# Substitutions in an antibody Fv against a cyclophilin-like protein

The target is a cyclophilin-like domain-containing protein from Erysipelotrichaceae.

Target sequence: MLLCGCAGTQNEMAEKGKEMKKEMELCINGEQSMVRWEENETVSGLMDMLDEEGPIDISMHLYGGFEQVGDLGRDLISSDKRITTSPGDIVLYQGNQIVVFFGSNTWEYTRLGTITDGSQQKLEADDVTISLKKRD

Starting Fv, with heavy chain (HC) and light chain (LC) each numbered sequentially: VH: QVQLVQSGAEVKKPGASVKVSCKAFGYTFTDYNIHWVRQAPGQGLEWVGWIMASSGYTKYAQKFQGRVTMTRDTSISTAYMELSRLRSDDTAVYYCARSSPEPFQRGMDVWGQGTMVTVSS VL: DIQMTQSPSSVSASVGDRVTIACRASQDIYDQLNWYQQRPGKAPQLLIYAADNLHSGVPSRFSGSGSGTDFTLTINSLQPEDFATYYCQQFYGSAWTFGGGTKLEIK

Every structure and binding outcome described here is computed rather than measured.

## 1. HC Arg106 to Gln

Changing HC Arg106 to Gln in CDR-H3 gives a predicted loss against the starting design. The arginine lies against target Tyr63 and Phe66 and forms a salt bridge with target Glu67. Glutamine is shorter and uncharged, so it probably cannot fill both roles, although this candidate's placement is too uncertain to assign contacts. The starting design remains the running best.

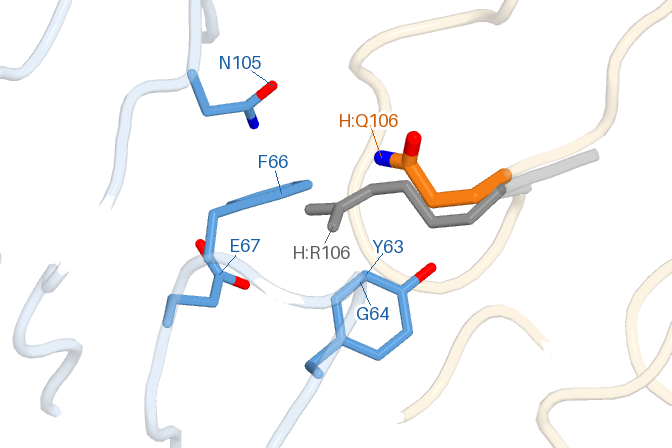
HC Arg106 to Gln, with the old side chain gray, the new one orange, and target residues including Tyr63, Phe66 and Glu67 blue. Throughout, dashed lines are the polar contacts of just the one model drawn; only those that persist from model to model count as bonds in the text.

## 2. HC Ser99 to Leu

HC Ser99 to Leu, in CDR-H3, brings a large predicted gain and becomes the running best. Serine has no consistent contact with the target, whereas leucine reaches target Phe66, plausibly giving that ring a hydrophobic partner. Other contacts appear too: HC Asn33 meets the same ring, HC Ser54 hydrogen-bonds to target Thr84, and HC Tyr57 rests against target Ser86.

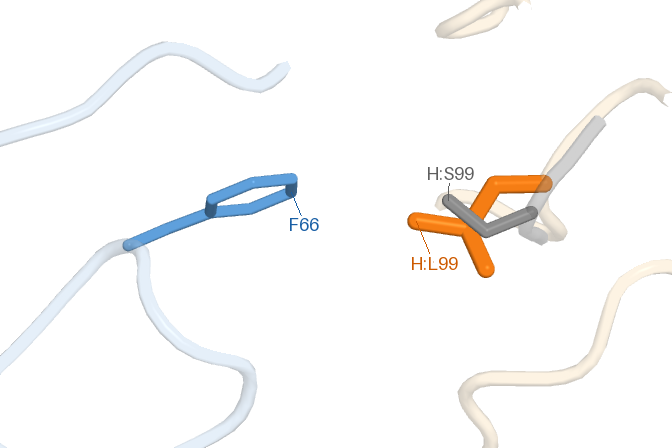
HC Ser99 to Leu beside target Phe66.

## 3. HC Asp31 to Ser and HC Ser54 to Tyr

With HC Asp31 to Ser in CDR-H1 and HC Ser54 to Tyr in CDR-H2, predicted affinity is lower, and neither is kept. At position 31, a salt bridge to target Arg82 becomes a hydrogen bond. At position 54, hydrogen bonds to target Thr84 and Thr106 give way to packing against Thr84. HC Asn33, Met52 and Tyr57 also lose contacts. Either substitution could contribute to the result.

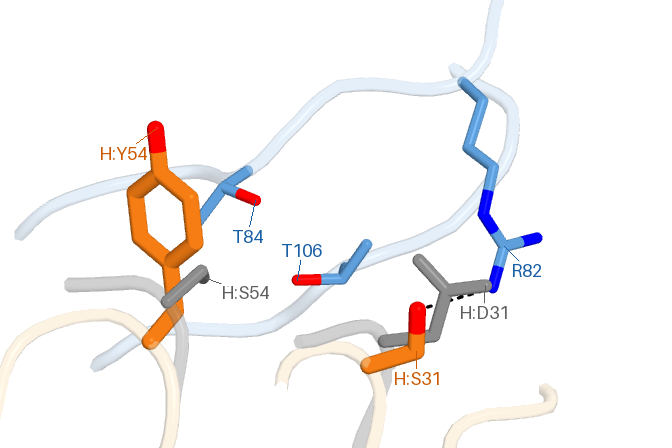
HC Asp31 to Ser and HC Ser54 to Tyr, with target Arg82, Thr84 and Thr106.

## 4. HC Ser55 to Arg

The CDR-H2 substitution HC Ser55 to Arg is predicted to diminish binding, so serine stays. Its hydroxyl bonds to target Ser104, while arginine reaches instead to the target's Thr84 backbone and Ser86. Meanwhile, the HC Asn33, Ser54 and Tyr57 contacts that arrived with Leu99 disappear. The long side chain seems to make its new bonds at the expense of its neighbors.

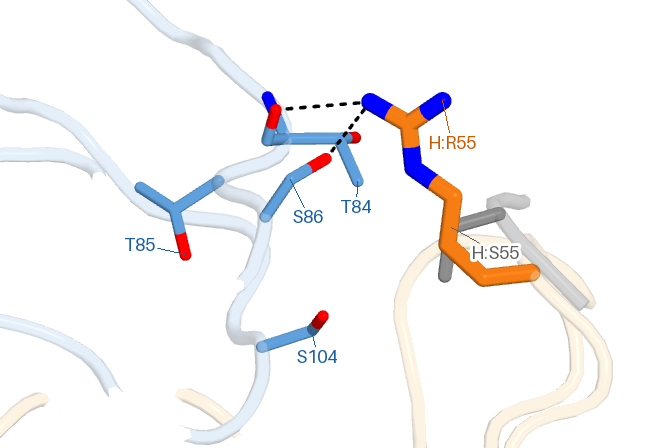
HC Ser55 to Arg, with target Thr84, Ser86 and Ser104.

## 5. HC Gln105 to Val

Predicted affinity is essentially unchanged by HC Gln105 to Val in CDR-H3. Glutamine makes a backbone hydrogen bond to target Tyr63, whereas valine only grazes that residue. The bond therefore appears to contribute little, and the running best keeps glutamine.

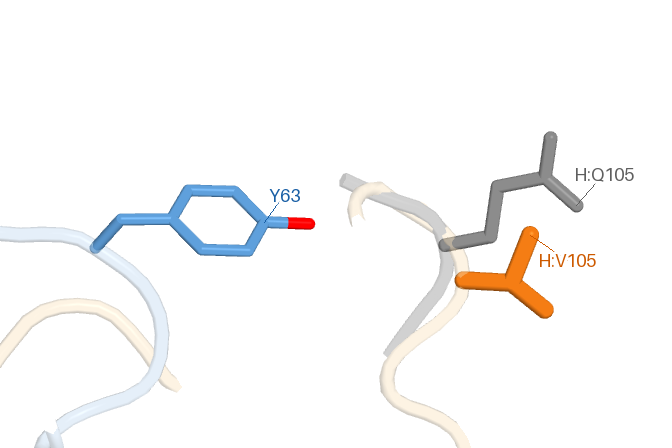
HC Gln105 to Val near target Tyr63.

## 6. HC Arg106 to Ala and LC Phe91 to Tyr

Combining HC Arg106 to Ala with LC Phe91 to Tyr produces a large predicted loss, and the pair is discarded. In the running best, the arginine engages target Tyr63, Phe66, Glu67 and Asn105. The phenylalanine, in CDR-L3, touches target Tyr63 and bonds backbone to backbone with target Gly64.

The candidate has no reliably modelled binding geometry. Removing arginine is a plausible cause, given candidate 1, but the effect of the added tyrosine hydroxyl cannot be separated out.

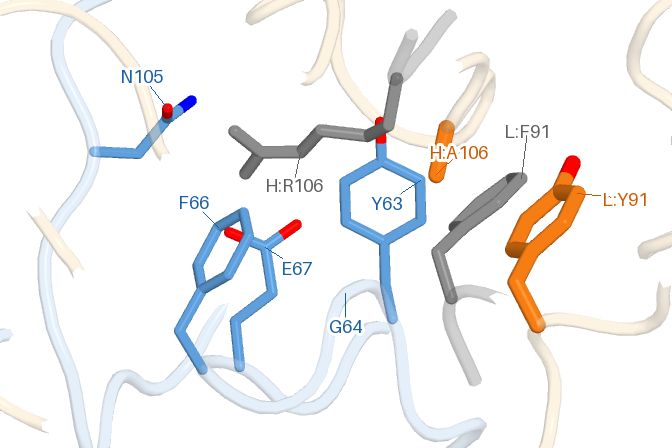
HC Arg106 to Ala and LC Phe91 to Tyr, with target Tyr63, Gly64, Phe66 and Glu67.

## 7. HC Asp31 to Asn

HC Asp31 to Asn performs on a par with the running best in silico and is not adopted. The neutral amide gives up the salt bridge to target Arg82 and only brushes Arg82 and Thr106. HC Asn33, Tyr57 and Phe104 lose some packing as well. The salt bridge thus looks dispensable, which casts some suspicion on the tyrosine in candidate 3.

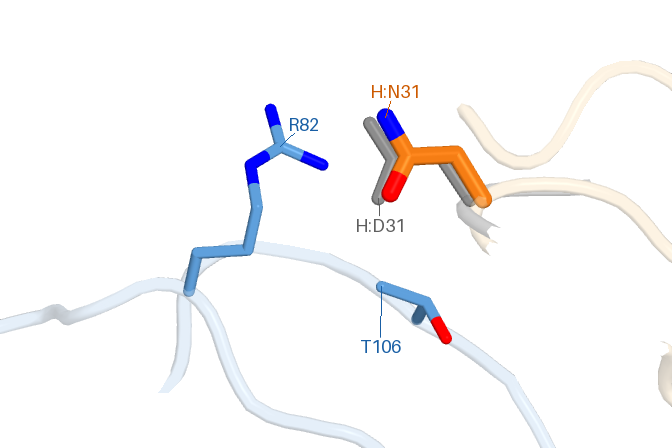
HC Asp31 to Asn, with target Arg82 and Thr106.

## 8. HC Asn33 to Arg

In CDR-H1, HC Asn33 to Arg is predicted to destabilize the complex, so asparagine is retained. Arginine preserves the contact with target Phe66 and adds a hydrogen bond to the target's Ser104 backbone, while LC Trp96 gains one to the backbone of target Gly64. These contacts do not explain the loss. Accommodating a large, charged group here may carry a cost.

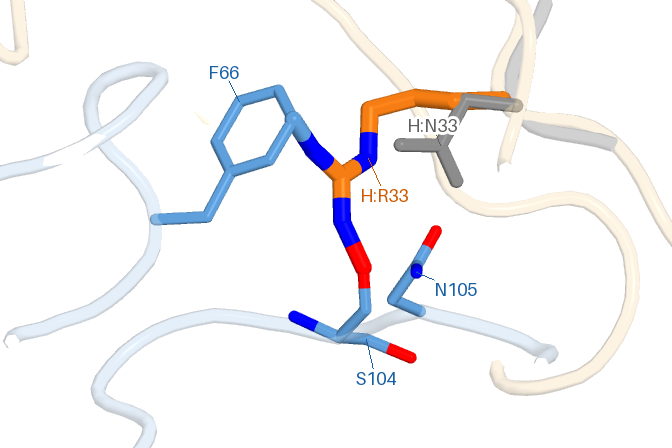
HC Asn33 to Arg, with target Phe66, Ser104 and Asn105.

## 9. HC Met52 to Asn

In CDR-H2, HC Met52 to Asn is predicted to boost binding, and it joins Leu99 in the running best. Methionine leans against target Ser104 and Asn105. Asparagine stays against Ser104 and hydrogen-bonds to both it and target Thr106, suggesting that a compact amide suits this hydroxyl-rich patch. Elsewhere, HC Ser54 gains packing against target Thr84, while HC Asn33 loses its contact with target Phe66.

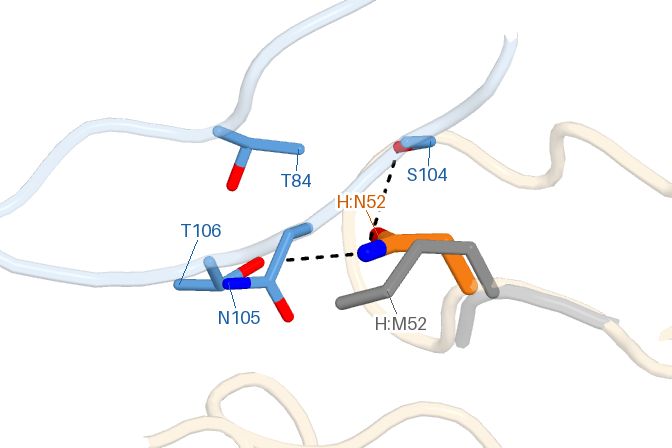
HC Met52 to Asn, with target Thr84, Ser104, Asn105 and Thr106.

## 10. HC Ser55 to Tyr and LC Gln32 to Phe

The candidate carrying HC Ser55 to Tyr and LC Gln32 to Phe greatly underperforms in silico and is set aside. Tyrosine trades the hydrogen bond to target Ser104 for contact with target Thr84. In CDR-L1, phenylalanine still meets target Tyr63 but cannot reproduce glutamine's bonds to the backbone of target Leu62 and Gly64.

HC Asn52 and Ser54 also lose hydrogen bonds, though HC Tyr57 gains one. Replacing polar partners with rings probably explains the loss, but each substitution's share is unknown.

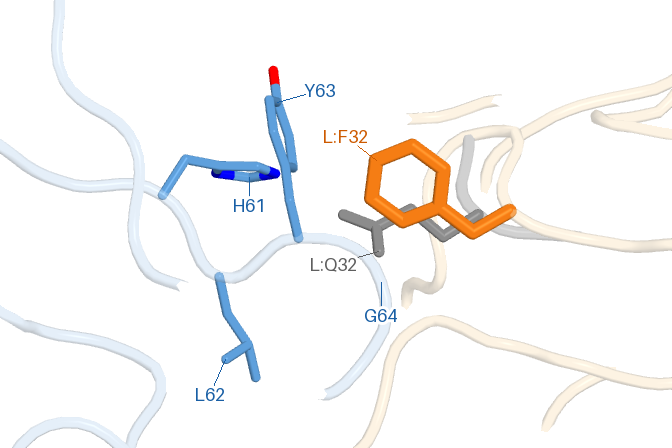
LC Gln32 to Phe, with target Leu62, Tyr63 and Gly64.

## 11. HC Asp31 to Glu and HC Glu102 to Met

Together, HC Asp31 to Glu and HC Glu102 to Met leave predicted binding about level, and neither is carried forward. Glutamate at 31 maintains the salt bridge with target Arg82. In CDR-H3, methionine lies against target Trp107 just as glutamate does, so that contact seems not to need a charge. HC Phe104 loses touch with target Gln97 without an evident net cost.

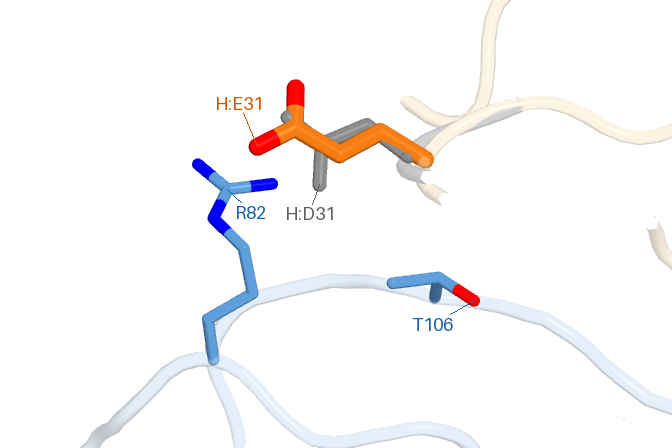
HC Asp31 to Glu, with target Arg82 and Thr106.

## 12. HC Pro101 to Lys

Predicted affinity is much lower after HC Pro101 to Lys in CDR-H3, so proline stays. Both residues contact target Trp107, but proline's backbone hydrogen bond to target Asn105 is lost, as is the contact between HC Phe104 and target Gln97. New hydrogen bonds from HC Arg106 and LC Trp96 do not compensate. Proline restricts backbone rotation and may hold this loop in a shape that fits the target.

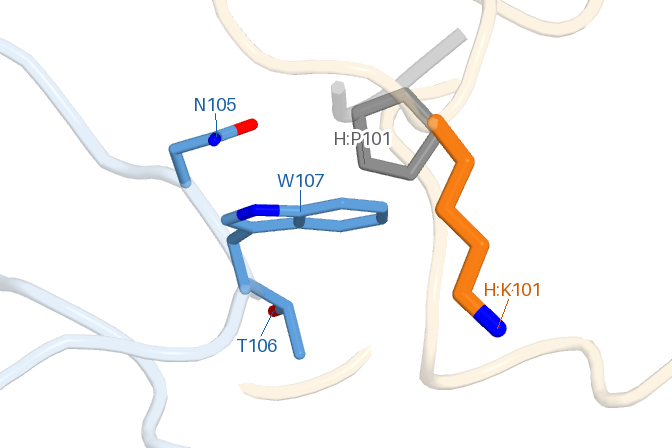
HC Pro101 to Lys, with target Asn105, Thr106 and Trp107.

## 13. LC Asp31 to Asn

LC Asp31 to Asn makes no appreciable difference to predicted affinity. Neither residue at this CDR-L1 position engages the target consistently, which probably explains why removing the charge matters so little. The running best is unchanged.

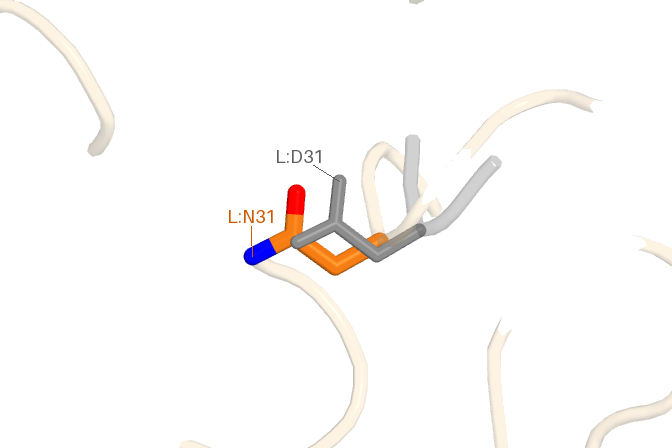
LC Asp31 to Asn, with no target residue near enough to be drawn.

## 14. LC Tyr30 to Lys

Also in CDR-L1, LC Tyr30 to Lys is roughly neutral in silico, and tyrosine is kept. Neither side chain holds a persistent target contact in this comparison. The salt bridge between HC Lys59 and target Glu124 disappears, suggesting that it too is not essential.

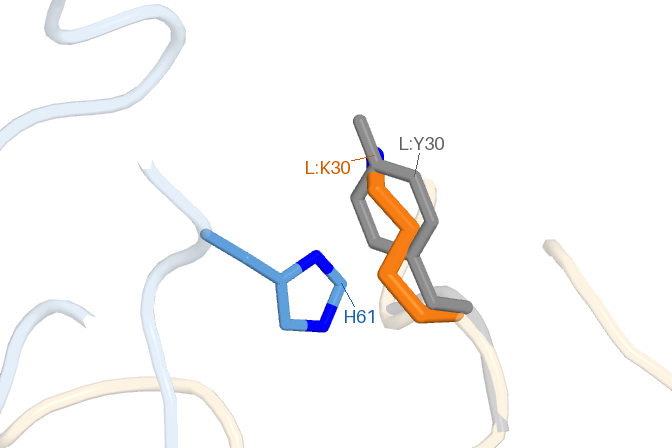
LC Tyr30 to Lys near target His61.

## 15. HC Phe104 to Gly and HC Gln105 to Lys

Pairing HC Phe104 to Gly with HC Gln105 to Lys gives a predicted gain, and both enter the running best. Glycine gives up the ring's contacts with target Tyr63, Val69, Tyr93 and Gln97 but keeps the backbone hydrogen bond to Tyr63. Lysine, like the glutamine it replaces, only skims that tyrosine.

The new contacts lie elsewhere: HC Asn33 meets target Phe66, LC Gln27 hydrogen-bonds to target Asp126, and LC Phe91 fits against target Gly64. A slimmer, more flexible CDR-H3 may let both chains settle better, although neither substitution can be credited alone.

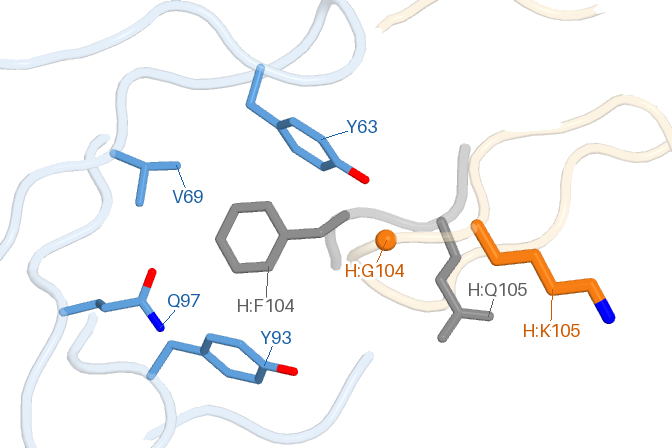
HC Phe104 to Gly and HC Gln105 to Lys, with target Tyr63, Val69, Tyr93 and Gln97.

## 16. HC Asn52 to Arg and HC Ser54 to Met

HC Asn52 to Arg together with HC Ser54 to Met is predicted to destabilize the complex severely, and both are dropped. Arginine still touches target Ser104 but hydrogen-bonds to target Thr106 instead. Methionine contacts target Thr84 without serine's hydrogen bond. HC Asn33 loses its hold on target Phe66 and Ser104, and HC Trp50 also parts from Ser104. One or both longer side chains may crowd this polar patch.

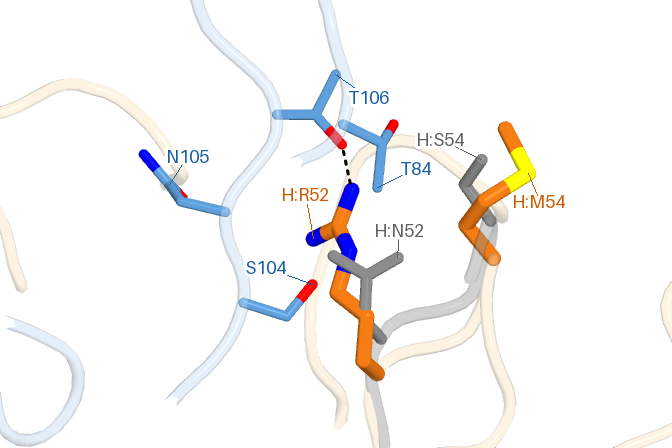
HC Asn52 to Arg and HC Ser54 to Met, with target Thr84, Ser104 and Thr106.

## 17. HC Asn33 to Phe

A large predicted loss follows HC Asn33 to Phe, leaving the running best in place. The ring contacts target Phe66 and Asn105 but cannot make asparagine's hydrogen bond to the target's Ser104 backbone. HC Trp50 and Ser54 lose packing, while HC Pro101 and LC Trp96 gain contacts. Since arginine also underperforms here despite bonding to Ser104, excess size is the likelier shared problem.

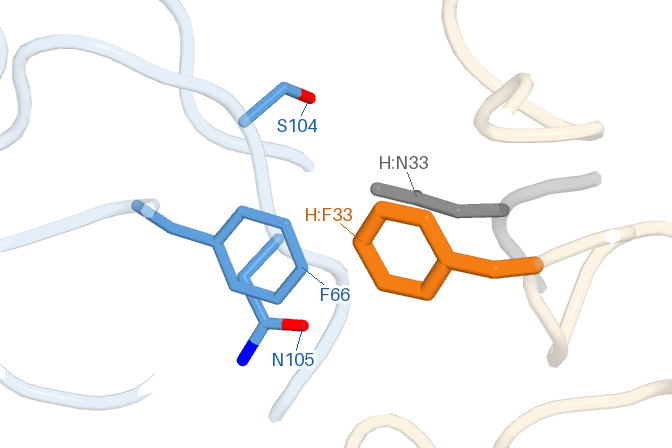
HC Asn33 to Phe, with target Phe66, Ser104 and Asn105.

## What the predictions favor

The best design overall is candidate 15, which carries HC Met52 to Asn, Ser99 to Leu, Phe104 to Gly and Gln105 to Lys. Its predicted affinity is much higher than that of the starting design, and its interface is modelled with confidence.

Final sequence: VH: QVQLVQSGAEVKKPGASVKVSCKAFGYTFTDYNIHWVRQAPGQGLEWVGWINASSGYTKYAQKFQGRVTMTRDTSISTAYMELSRLRSDDTAVYYCARLSPEPGKRGMDVWGQGTMVTVSS VL: DIQMTQSPSSVSASVGDRVTIACRASQDIYDQLNWYQQRPGKAPQLLIYAADNLHSGVPSRFSGSGSGTDFTLTINSLQPEDFATYYCQQFYGSAWTFGGGTKLEIK

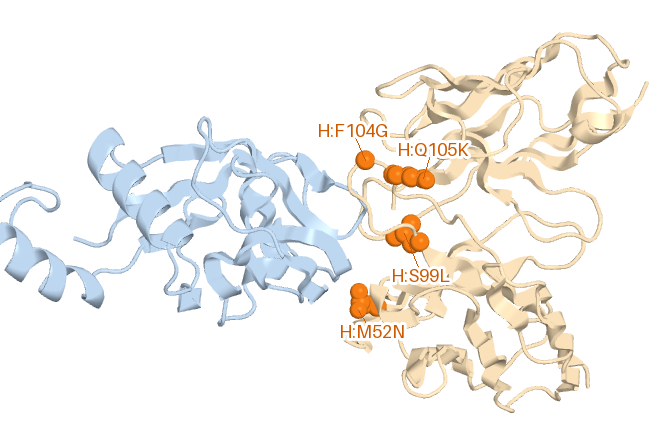
The final complex, with the target pale blue, the binder pale orange, and side chains that differ from the start as orange spheres.

The predictions favor a binder that covers target Tyr63 and Phe66. Hydrophobic leucine at HC 99 gives the clearest gain, and arginine at HC 106 combines contact with both rings and a salt bridge to target Glu67. LC Gln32 and Phe91 bond to the adjoining target backbone, though neither is tested alone. In CDR-H3, proline is favored at HC 101 beside target Asn105 and Trp107, while HC 104 needs no ring, at least with lysine at 105.

Around target Thr84, Ser104 and Thr106, the preference is for small hydrogen-bonding residues: asparagine at HC 33 and 52, and serine at HC 54 and 55. HC 31, 102 and 105 and LC 30 and 31 appear more tolerant. The computed results argue against removing HC Arg106 or Pro101, and against placing long or aromatic side chains at the small polar positions, even when they offer new contacts.